Interviewer: The target is a DUF2889 domain-containing protein from Gammaproteobacteria.

Target sequence: MQELDSPHVFFRRVIFDASPTECRVAMEDEHHYFVLQLGHDGECITSVASTARRTPWTLCPEAERQLQAFVGQPLRQRIAINLPDIDSKQQCTHQYDLLMVALSQALRPGRREYVAKVVGAMHEYRHAQLWLDDEKLLDWRLRGTVIDSEDQCNQQDLRSVMPWADEHLDDQMLEALFVQRRAVMVAASKGFDLDLIPNAGVAMRARAGACFVFQPERAAQAVRVIGSTRQDVRGTGDLLVGWSGV

Starting minibinder: MDIFDMLEAMKGEPGDPKLVRQVINMGLFFAFEGVFDTNPEDYEDFKEALEQLKEAMETVLEIGLDDPELREEVEFSLEQVKKMIEAVEEKMQ

Folding the sequences together gives this model.
């Protein structure tokens, strides 16, 4: 195996802070900073709002209006891997994922924090780790998208893993995998400079309908926010600095 | 100019290895996300995009690369794109 400079280190930090009637969520990685606030009555979502503090495309903040689709969704002990009555392609992928987890985290009072770390470019034998608070839940090697691990996810392929995970993993591990999978996906972007892509329409043929921004009616107008990708993240302590709520 | 226009430009010139790496990695990233996120109604168009990406990578390898590390990266990327085409074909039935 060829020795490489390791400029490809990706971090993602997600904090959930749940009270009896509200769950506040913050997520930051090198490309994104979202804060969400989810109100509930102990059984169902009653309100949802978000603030997009940093996004890769100019239209990403407008996805906030789509979050109203979550009002009325029941809270869940075990995350759902999809919600059939919510069109995920009309959502910001990151906000959608955060809310899918928040429907479960809202039932767990207090503060909980996921940290994901992914080392290596897509063509390398990558190392992906996930912690919940101080406990490491996942510790994988990856060749491409295939998991090489000592846990029961061994040899699963991230491209198709979620139905298997829903069938075989307990509540905590399913949620952990859901968070980790997205982090590993986004980490692959370390292999190139997003500032080279002037708008989302450039990648549209490869990603048509992937998320809110990549819809035909929006993609060409979703301009790259030049310089929005942080170059200074050296550890999770550089993310969500000083966040205490919105 | 979209990413496939960039790939076509790469076929005719050996170019800067850093730029080649950027375009190949960009193509691989979007193909990877597309396999996760493409709606069934768009599978045929997505598969066509993957076939074009595969063809570009094959051509770059045929022309030759003087950078052994970059050649290995393109070979890996081509292997992944072939697997993605197979995955999409299975979903299309």
């Amino acid at each position: 195996m060829q020795e490489l400079d390791s400029p490809h280190v990706f971090f993602r930090r997600v904090i959930f802070d749940a009270s009896p009637t509200e769950c506040r969520v913050a997520m930051e990685d090198e490309h994104h900073y979202f804060v969400l606030q989810l109100g509930h009555d102990g059984e169902c979502i009653t309100s949802v709002a978000s603030t997009a503090r940093r996004t890769p495309w100019t239209l990403c903040p407008e996805a906030e209006r789509q979050l109203q689709a979550f009002v009325g969704q029941p809270l869940r002990q075990r995350i759902a891997i999809n919600l059939p009555d919510i069109d995920s392609k009309q959502q910001c992928t990151h906000q959608y994922d955060l809310l899918m987890v928040a429907l479960s985290q809202a039932l767990r009072p207090g503060r909980r924090e996921y940290v994901a770390k992914v080392v290596g470019a897509m063509h390398e034998y990558r190392h992906a780790q996930l912690w919940l608070d101080d406990e490491k839940l996942l510790d994988w090697r990856l060749r491409g998208t295939v998991i090489d691990s000592e846990d029961q996810c061994n040899q699963q392929d991230l491209r198709s893993v979620m139905p298997w995970a829903d069938e075989h993993l307990d509540d905590q591990m399913l949620e952990a995998l859901f968070v980790q999978r997205r982090a590993v996906m986004v980490a692959a972007s370390k292999g190139f400079d997003l500032d080279l892509i002037p708008n989302a329409g450039v990648a549209m043929r490869a990603r048509a309908g992937a998320c809110f921004v990549f819809q035909p009616e929006r993609a060409a107008q979703a301009v790259r926010v030049i310089g929005s990708t942080r170059q200074d993240v050296r550890g999770t302590g550089d993310l969500l600095v000083g966040w205490s709520g919105v | 100019m979209d990413i496939f226009d960039m790939l076509e430009a790469m076929k005719g010139e050996p170019g800067d290895p850093k730029l080649v790496r950027q375009v190949i990695n960009m193509g691989l990233f979007f193909a990877f996300e597309g396999v996760f996120d493409t709606n069934p109604e768009d599978y045929e168009d997505f598969k066509e995009a993957l076939e074009q990406l595969k063809e570009a990578m094959e051509t770059v390898l045929e022309i030759g690369l003087d950078d052994p590390e970059l050649r290995e990266e393109v070979e890996f990327s081509l292997e992944q794109v072939k697997k993605m085409i197979e995955a999409v074909e299975e979903k299309m039935q």

Designer: Every structure and effect discussed here is a structural model's prediction, plausible but unconfirmed by measurement.

Interviewer: The first step changes the binder's asparagine 25 to leucine and phenylalanine 76 to asparagine. What happens?

Designer: The pair is computed to be strongly unfavorable, with no reliable placement on the target. Asn25, in helix 2, hydrogen-bonds to the backbone of the target's Gly191, which a leucine side chain cannot do. Phe76, in helix 4, rests against the target's His123 and Arg143. Either loss could matter.

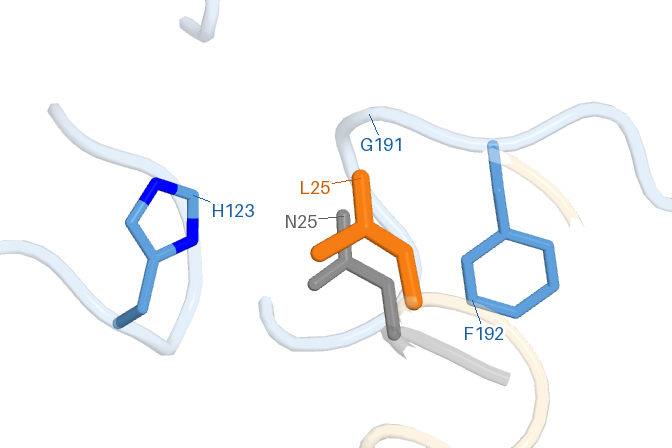
Asparagine 25 to leucine near the target's His123, Gly191 and Phe192, with the old side chain gray, the new one orange and target residues blue. Each close-up shows one of several predicted models, with close polar atoms joined by dashes; a bond that most other predictions lack is treated as absent in the text.

Interviewer: What about phenylalanine 30 to threonine with glutamate 73 to leucine?

Designer: That is computed to be unfavorable. Phe30, in helix 2, lies against the target's Ile197, Ala203 and Arg207, while the smaller threonine reaches only Arg207. Leu73, in helix 4, still touches the target's His123. Lost nonpolar contact is a plausible cause, though the leucine may contribute.

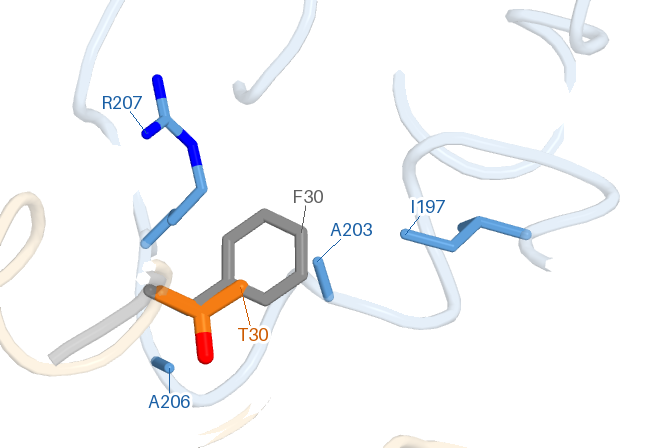
Phenylalanine 30 to threonine, with the target's Ile197, Ala203 and Arg207.

Interviewer: And phenylalanine 29 to leucine with glutamate 33 to proline, both in helix 2?

Designer: Together they are computed to be very unfavorable, leaving the complex uncertain. Gone are the ring that covers the target's Ala188, Ser189 and Phe192 and the salt bridge from Glu33 to the target's Arg207. Proline may also disrupt the helix.

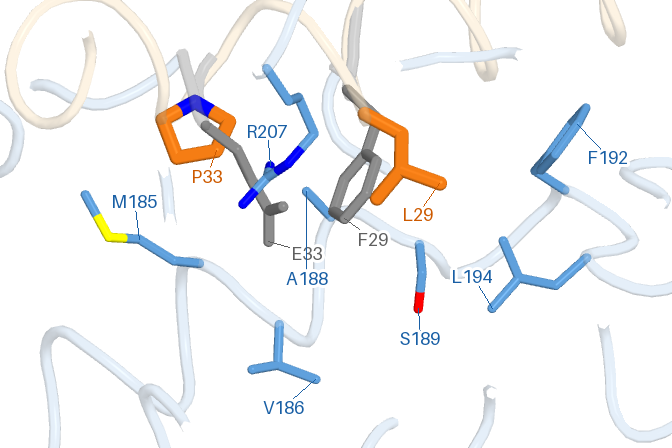
Phenylalanine 29 to leucine and glutamate 33 to proline, by the target's Ala188, Phe192 and Arg207.

Interviewer: How do phenylalanine 46 to histidine and phenylalanine 76 to histidine fare?

Designer: They are computed to be about neutral, so the baseline, our best design so far, stays. Position 46, in helix 3, loses the target's Ala206. His76 gives up the target's Arg143 but stays against His123 and hydrogen-bonds to its backbone. Gains and losses may offset each other.

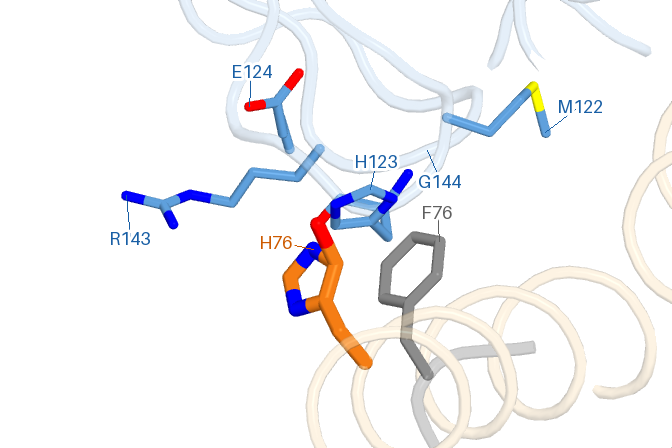
Phenylalanine 76 to histidine beside the target's His123 and Arg143.

Interviewer: What does alanine 87 to methionine do in helix 4?

Designer: This substitution is computed to be favorable and enters the baseline. Alanine makes no lasting contact, whereas methionine reaches the target's Arg159. Arginine has a hydrocarbon stretch below its charged tip, which probably suits a flexible, nonpolar neighbor.

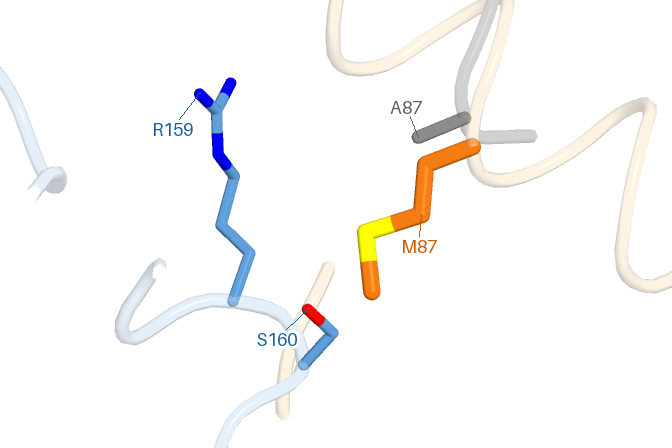
Alanine 87 to methionine near the target's Arg159 and Ser160.

Interviewer: Next comes asparagine 25 to tryptophan with phenylalanine 30 to isoleucine.

Designer: The result is computed to be strongly unfavorable. Trp25 adds contact with the target's His123 but lacks the hydrogen bond to Gly191. Ile30 picks up the target's Ala206 while losing Phe192 and Ile197, and the binder's Asp37 loses its salt bridge to Arg207. The new contacts apparently cannot replace the old.

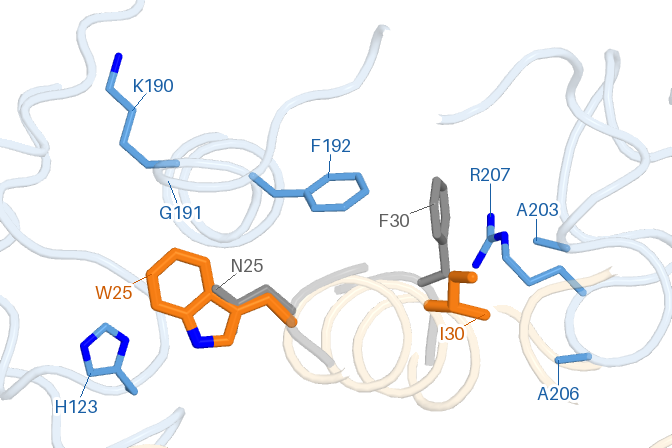
Asparagine 25 to tryptophan and phenylalanine 30 to isoleucine, with the target's Gly191, Phe192 and Arg207.

Interviewer: What about methionine 26 to alanine, in helix 2?

Designer: Its effect is computed to be roughly neutral, and methionine stays. Alanine keeps the target's Phe192 but no longer reaches Leu196 or Ile197. Meanwhile the binder's Ile3 and Phe30 gain contact with the target's Ala203 and Phe214, respectively, which may compensate.

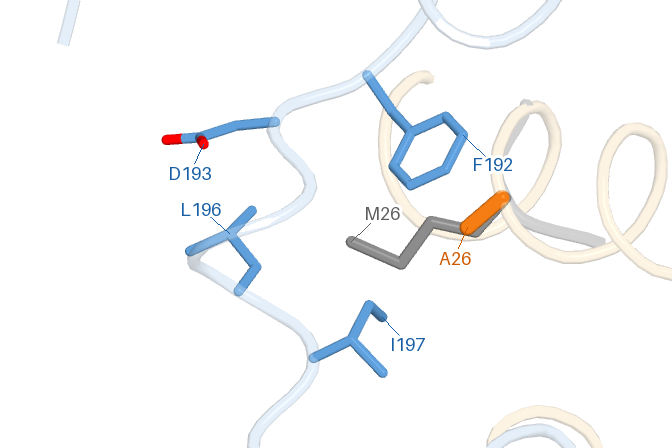
Methionine 26 to alanine beside the target's Phe192, Leu196 and Ile197.

Interviewer: And alanine 31 to tyrosine, in the same helix?

Designer: That is computed to be highly unfavorable, and no dependable binding arrangement emerges. Ala31 only grazes the target's Ala206, so there is little contact to lose. More likely, the large ring crowds either the interface or the binder's own helices.

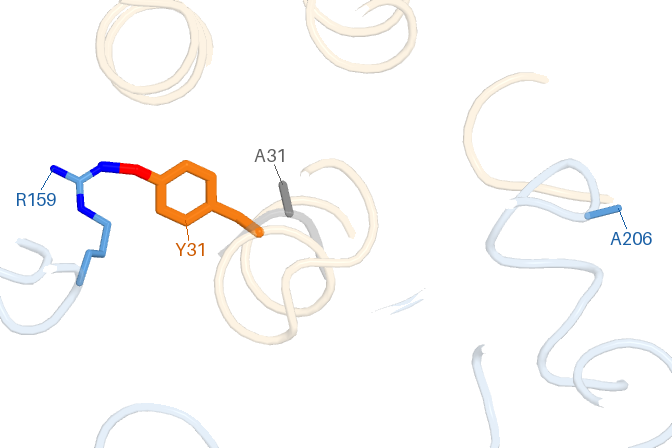
Alanine 31 to tyrosine, with the target's Arg159 and Ala206.

Interviewer: Suppose we change phenylalanine 29 to aspartate and phenylalanine 32 to tyrosine.

Designer: The combination is computed to be very unfavorable, with the binder's position unresolved. Aspartate would put a charge on the largely nonpolar patch around the target's Ala188 and Phe192. Tyrosine adds a hydroxyl where Phe32, also in helix 2, meets the target's Met122, Thr145, Arg159 and Met185. Burying a charge looks costly, but the effects cannot be separated.

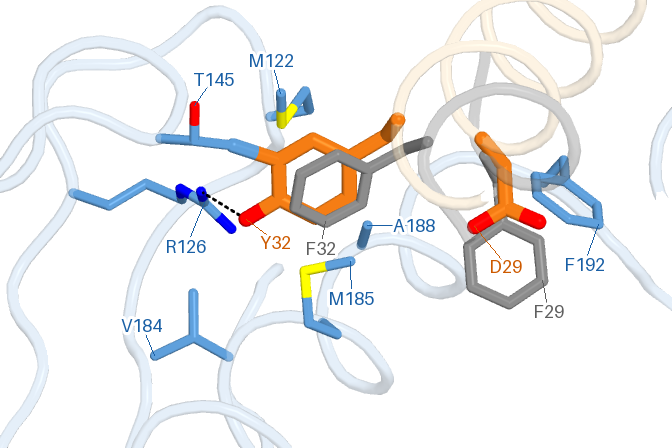
Phenylalanine 29 to aspartate and phenylalanine 32 to tyrosine, near the target's Met122, Met185, Ala188 and Phe192.

Interviewer: How about phenylalanine 30 to tyrosine with aspartate 37 to glutamate?

Designer: Although chemically conservative, this step is computed to be unfavorable. Tyr30 keeps the same neighbors. Asp37, in the loop after helix 2, forms salt bridges with the target's Arg182 and Arg207, while glutamate keeps only Arg182. Side-chain length may matter there, or the added hydroxyl may fit poorly.

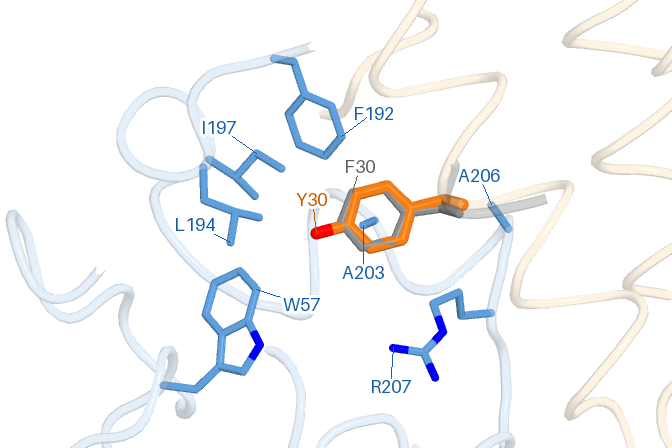
Phenylalanine 30 to tyrosine among the target's Phe192, Ile197, Ala203 and Arg207.

Interviewer: What does glutamate 73 to serine do?

Designer: It is computed to be unfavorable. Serine still touches the target's His123, so the contacts offer little explanation. The earlier leucine also removes the negative charge, which hints that the carboxylate is useful here.

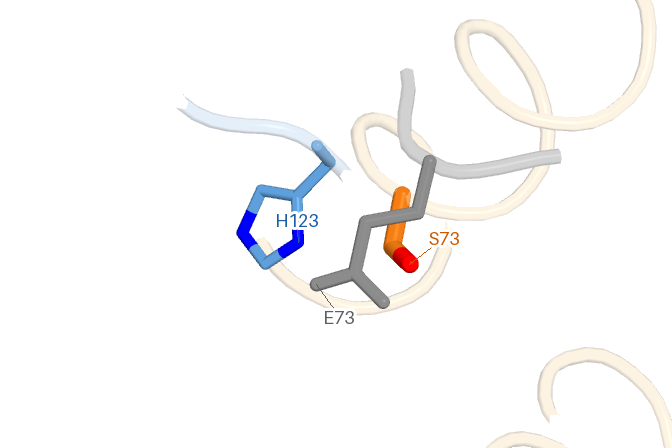
Glutamate 73 to serine beside the target's His123.

Interviewer: And phenylalanine 29 to leucine with aspartate 37 to phenylalanine?

Designer: These are computed to be strongly unfavorable, yielding no trustworthy complex. Phe37 cannot form salt bridges with the target's Arg182 and Arg207, and Leu29 offers Phe192 no aromatic partner. Every replacement of Phe29 so far fares badly, but always alongside another substitution.

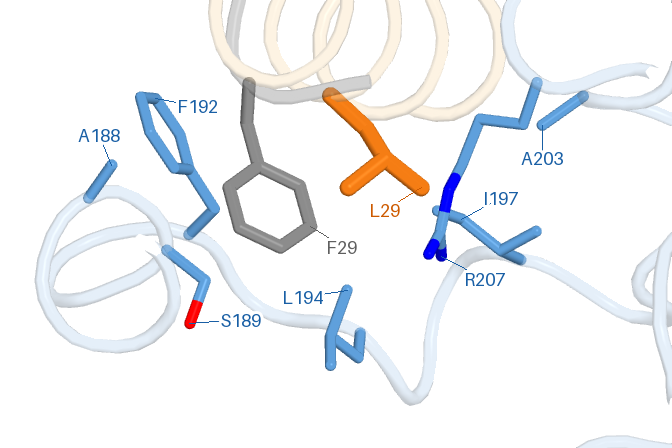
Phenylalanine 29 to leucine near the target's Ala188, Ser189 and Phe192.

Interviewer: What follows from phenylalanine 4 to tryptophan with phenylalanine 32 to arginine?

Designer: The change is computed to be highly unfavorable, and the docking becomes uncertain. Phe4, in helix 1, sits against the target's Arg205 and Ala206, where tryptophan may be too large. Arg32 would bring a positive charge near the target's Arg159, so repulsion is another possibility.

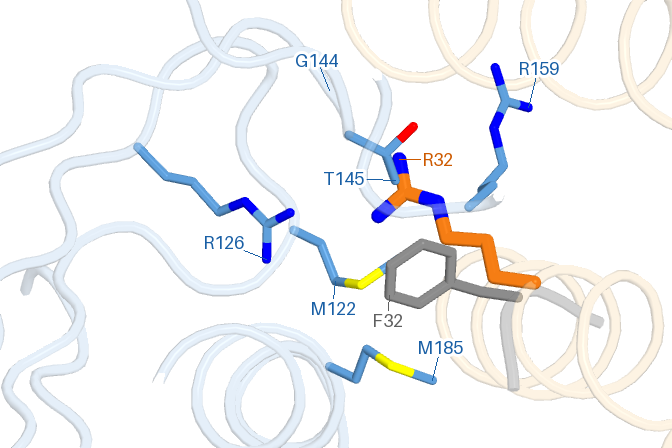
Phenylalanine 32 to arginine, with the target's Met122, Arg159 and Met185.

Interviewer: Consider phenylalanine 30 to tryptophan with threonine 38 to tyrosine.

Designer: This pairing is computed to be unfavorable. Trp30 touches only the target's Ala206, abandoning Phe192, Ile197, Ala203 and Arg207. In the loop, Tyr38 trades a faint contact with the target's Ala208 for Pro163, and the binder's Asp37 loses its bridge to Arg207. The larger ring may not fit the site phenylalanine fills.

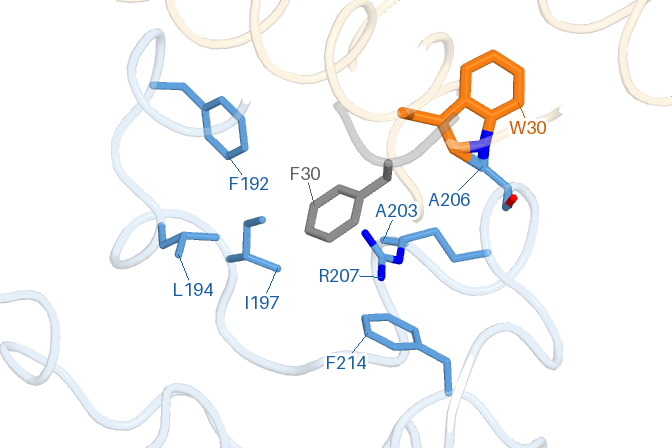
Phenylalanine 30 to tryptophan, with the target's Phe192, Ile197, Ala206 and Arg207.

Interviewer: What about glutamine 22 to tryptophan with lysine 83 to tryptophan?

Designer: They are computed to be very unfavorable, without a credible bound position. Gln22, in helix 2, lies against the target's Phe192 and Leu196 and hydrogen-bonds to the backbone of Asp193. Replacing Lys83, in helix 4, removes a positive charge near the target's Arg159, but added bulk or the loss of that bond may outweigh any relief.

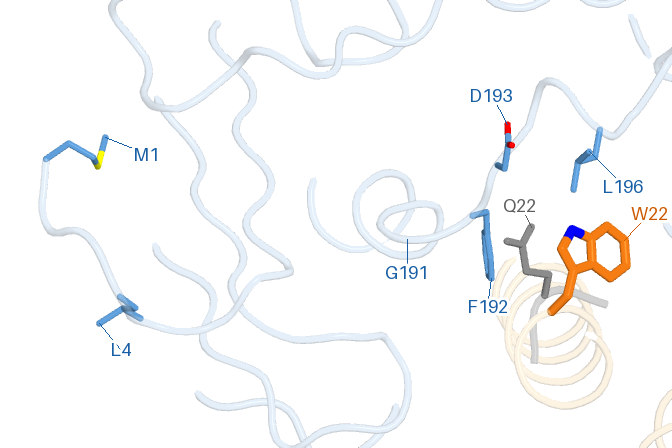
Glutamine 22 to tryptophan near the target's Phe192, Asp193 and Leu196.

Interviewer: And glutamate 41 to methionine with glutamine 80 to glutamate?

Designer: The step is computed to be favorable, and both join the baseline. Loop residue 41 exchanges a salt bridge with the target's Lys89 for packing against Lys89 and Gly209. In helix 4, Gln80 only brushes the target's Thr145 and Arg159, whereas Glu80 forms a salt bridge with Arg159. That charge pairing is a plausible benefit, though neither substitution is tested alone.

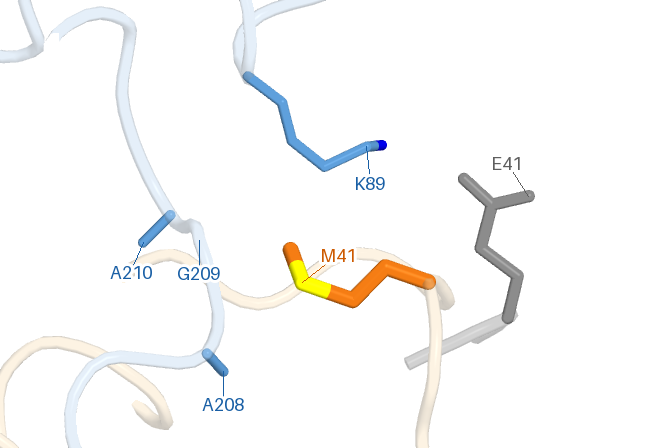
Glutamate 41 to methionine beside the target's Lys89 and Gly209.

Interviewer: What does aspartate 45 to lysine do in helix 3?

Designer: The reversal of charge is computed to be strongly unfavorable. Asp45 has only marginal contact with the target's Arg205, and lysine makes no stable contact. So small a change hardly explains the outcome, though a positive charge may be unwelcome near that arginine.

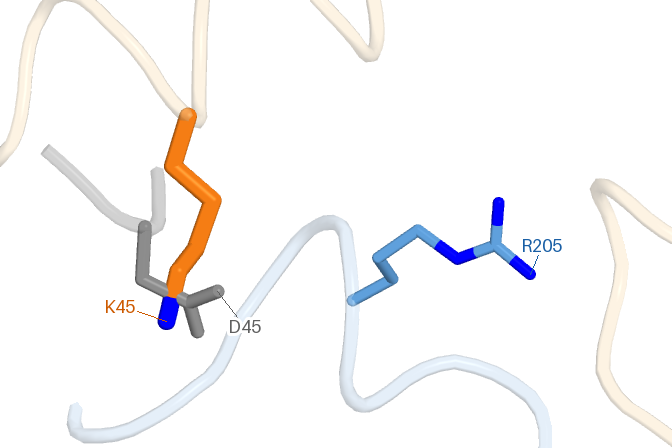
Aspartate 45 to lysine near the target's Arg205.

Interviewer: How about phenylalanine 32 to glutamine with glycine 34 to alanine?

Designer: Together they are computed to be favorable, so the baseline takes both. Gln32 gives up the target's Met122 and Thr145, keeps Met185 and gains a hydrogen bond to Arg159, while the binder's Leu28 now touches Met122. Ala34 rests on the target's Arg207, which glycine scarcely reaches, and may also steady helix 2. Either substitution could supply the gain.

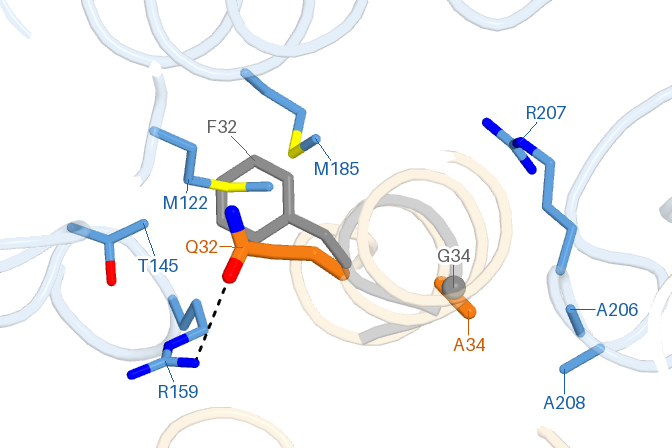
Phenylalanine 32 to glutamine and glycine 34 to alanine, with the target's Arg159, Met185 and Arg207.

Interviewer: Which design comes out best overall?

Designer: The one carrying Gln32, Ala34, Met41, Glu80 and Met87. It is computed to be far more favorable than the start, with a confidently predicted interface, although Met41 no longer shows a steady target contact.

Its sequence is: MDIFDMLEAMKGEPGDPKLVRQVINMGLFFAQEAVFDTNPMDYEDFKEALEQLKEAMETVLEIGLDDPELREEVEFSLEEVKKMIEMVEEKMQ

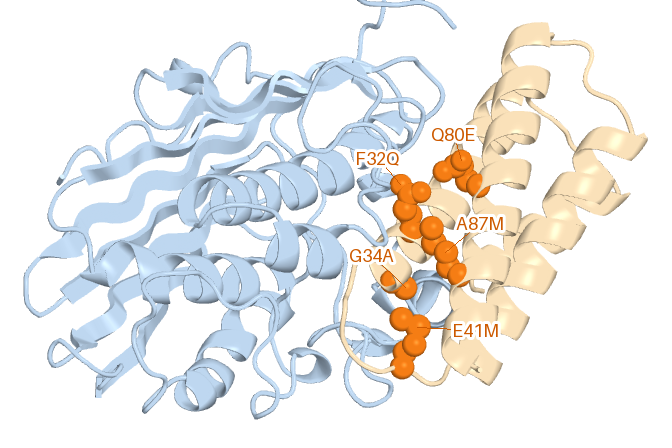
The whole final complex, with the target pale blue, the binder pale orange and side chains that differ from the start as orange spheres.

Interviewer: What does this target want from a binder?

Designer: The predictions favor an interface carried by helix 2. The binder's Phe29 and Phe30 cover the largely nonpolar surface around the target's Ala188, Phe192, Ile197 and Ala203, and Phe36 lies against Leu158 and Met185. Gln22 and Asn25 supply hydrogen bonds to the target's backbone. Evidence for keeping positions 22, 25, 29 and 30 comes from paired substitutions, and position 36 is untested.

Around that core, the target's arginines favor acidic or neutral partners. The binder's Glu33 and Asp37 pair with Arg207, and Asp37 also with Arg182. Arg159 takes a salt bridge from the binder's Glu80, a hydrogen bond from Gln32 and nonpolar contact from Met87. Glutamate is preferred at binder position 73, while 26, 46 and 76 appear more tolerant.

The predictions argue against bulk at binder position 31 and lysine at 45. Less conclusively, they also discourage proline within helix 2, replacing the phenylalanines at 29 and 30, and trading the backbone hydrogen bonds or the salt bridges to Arg207 for larger side chains.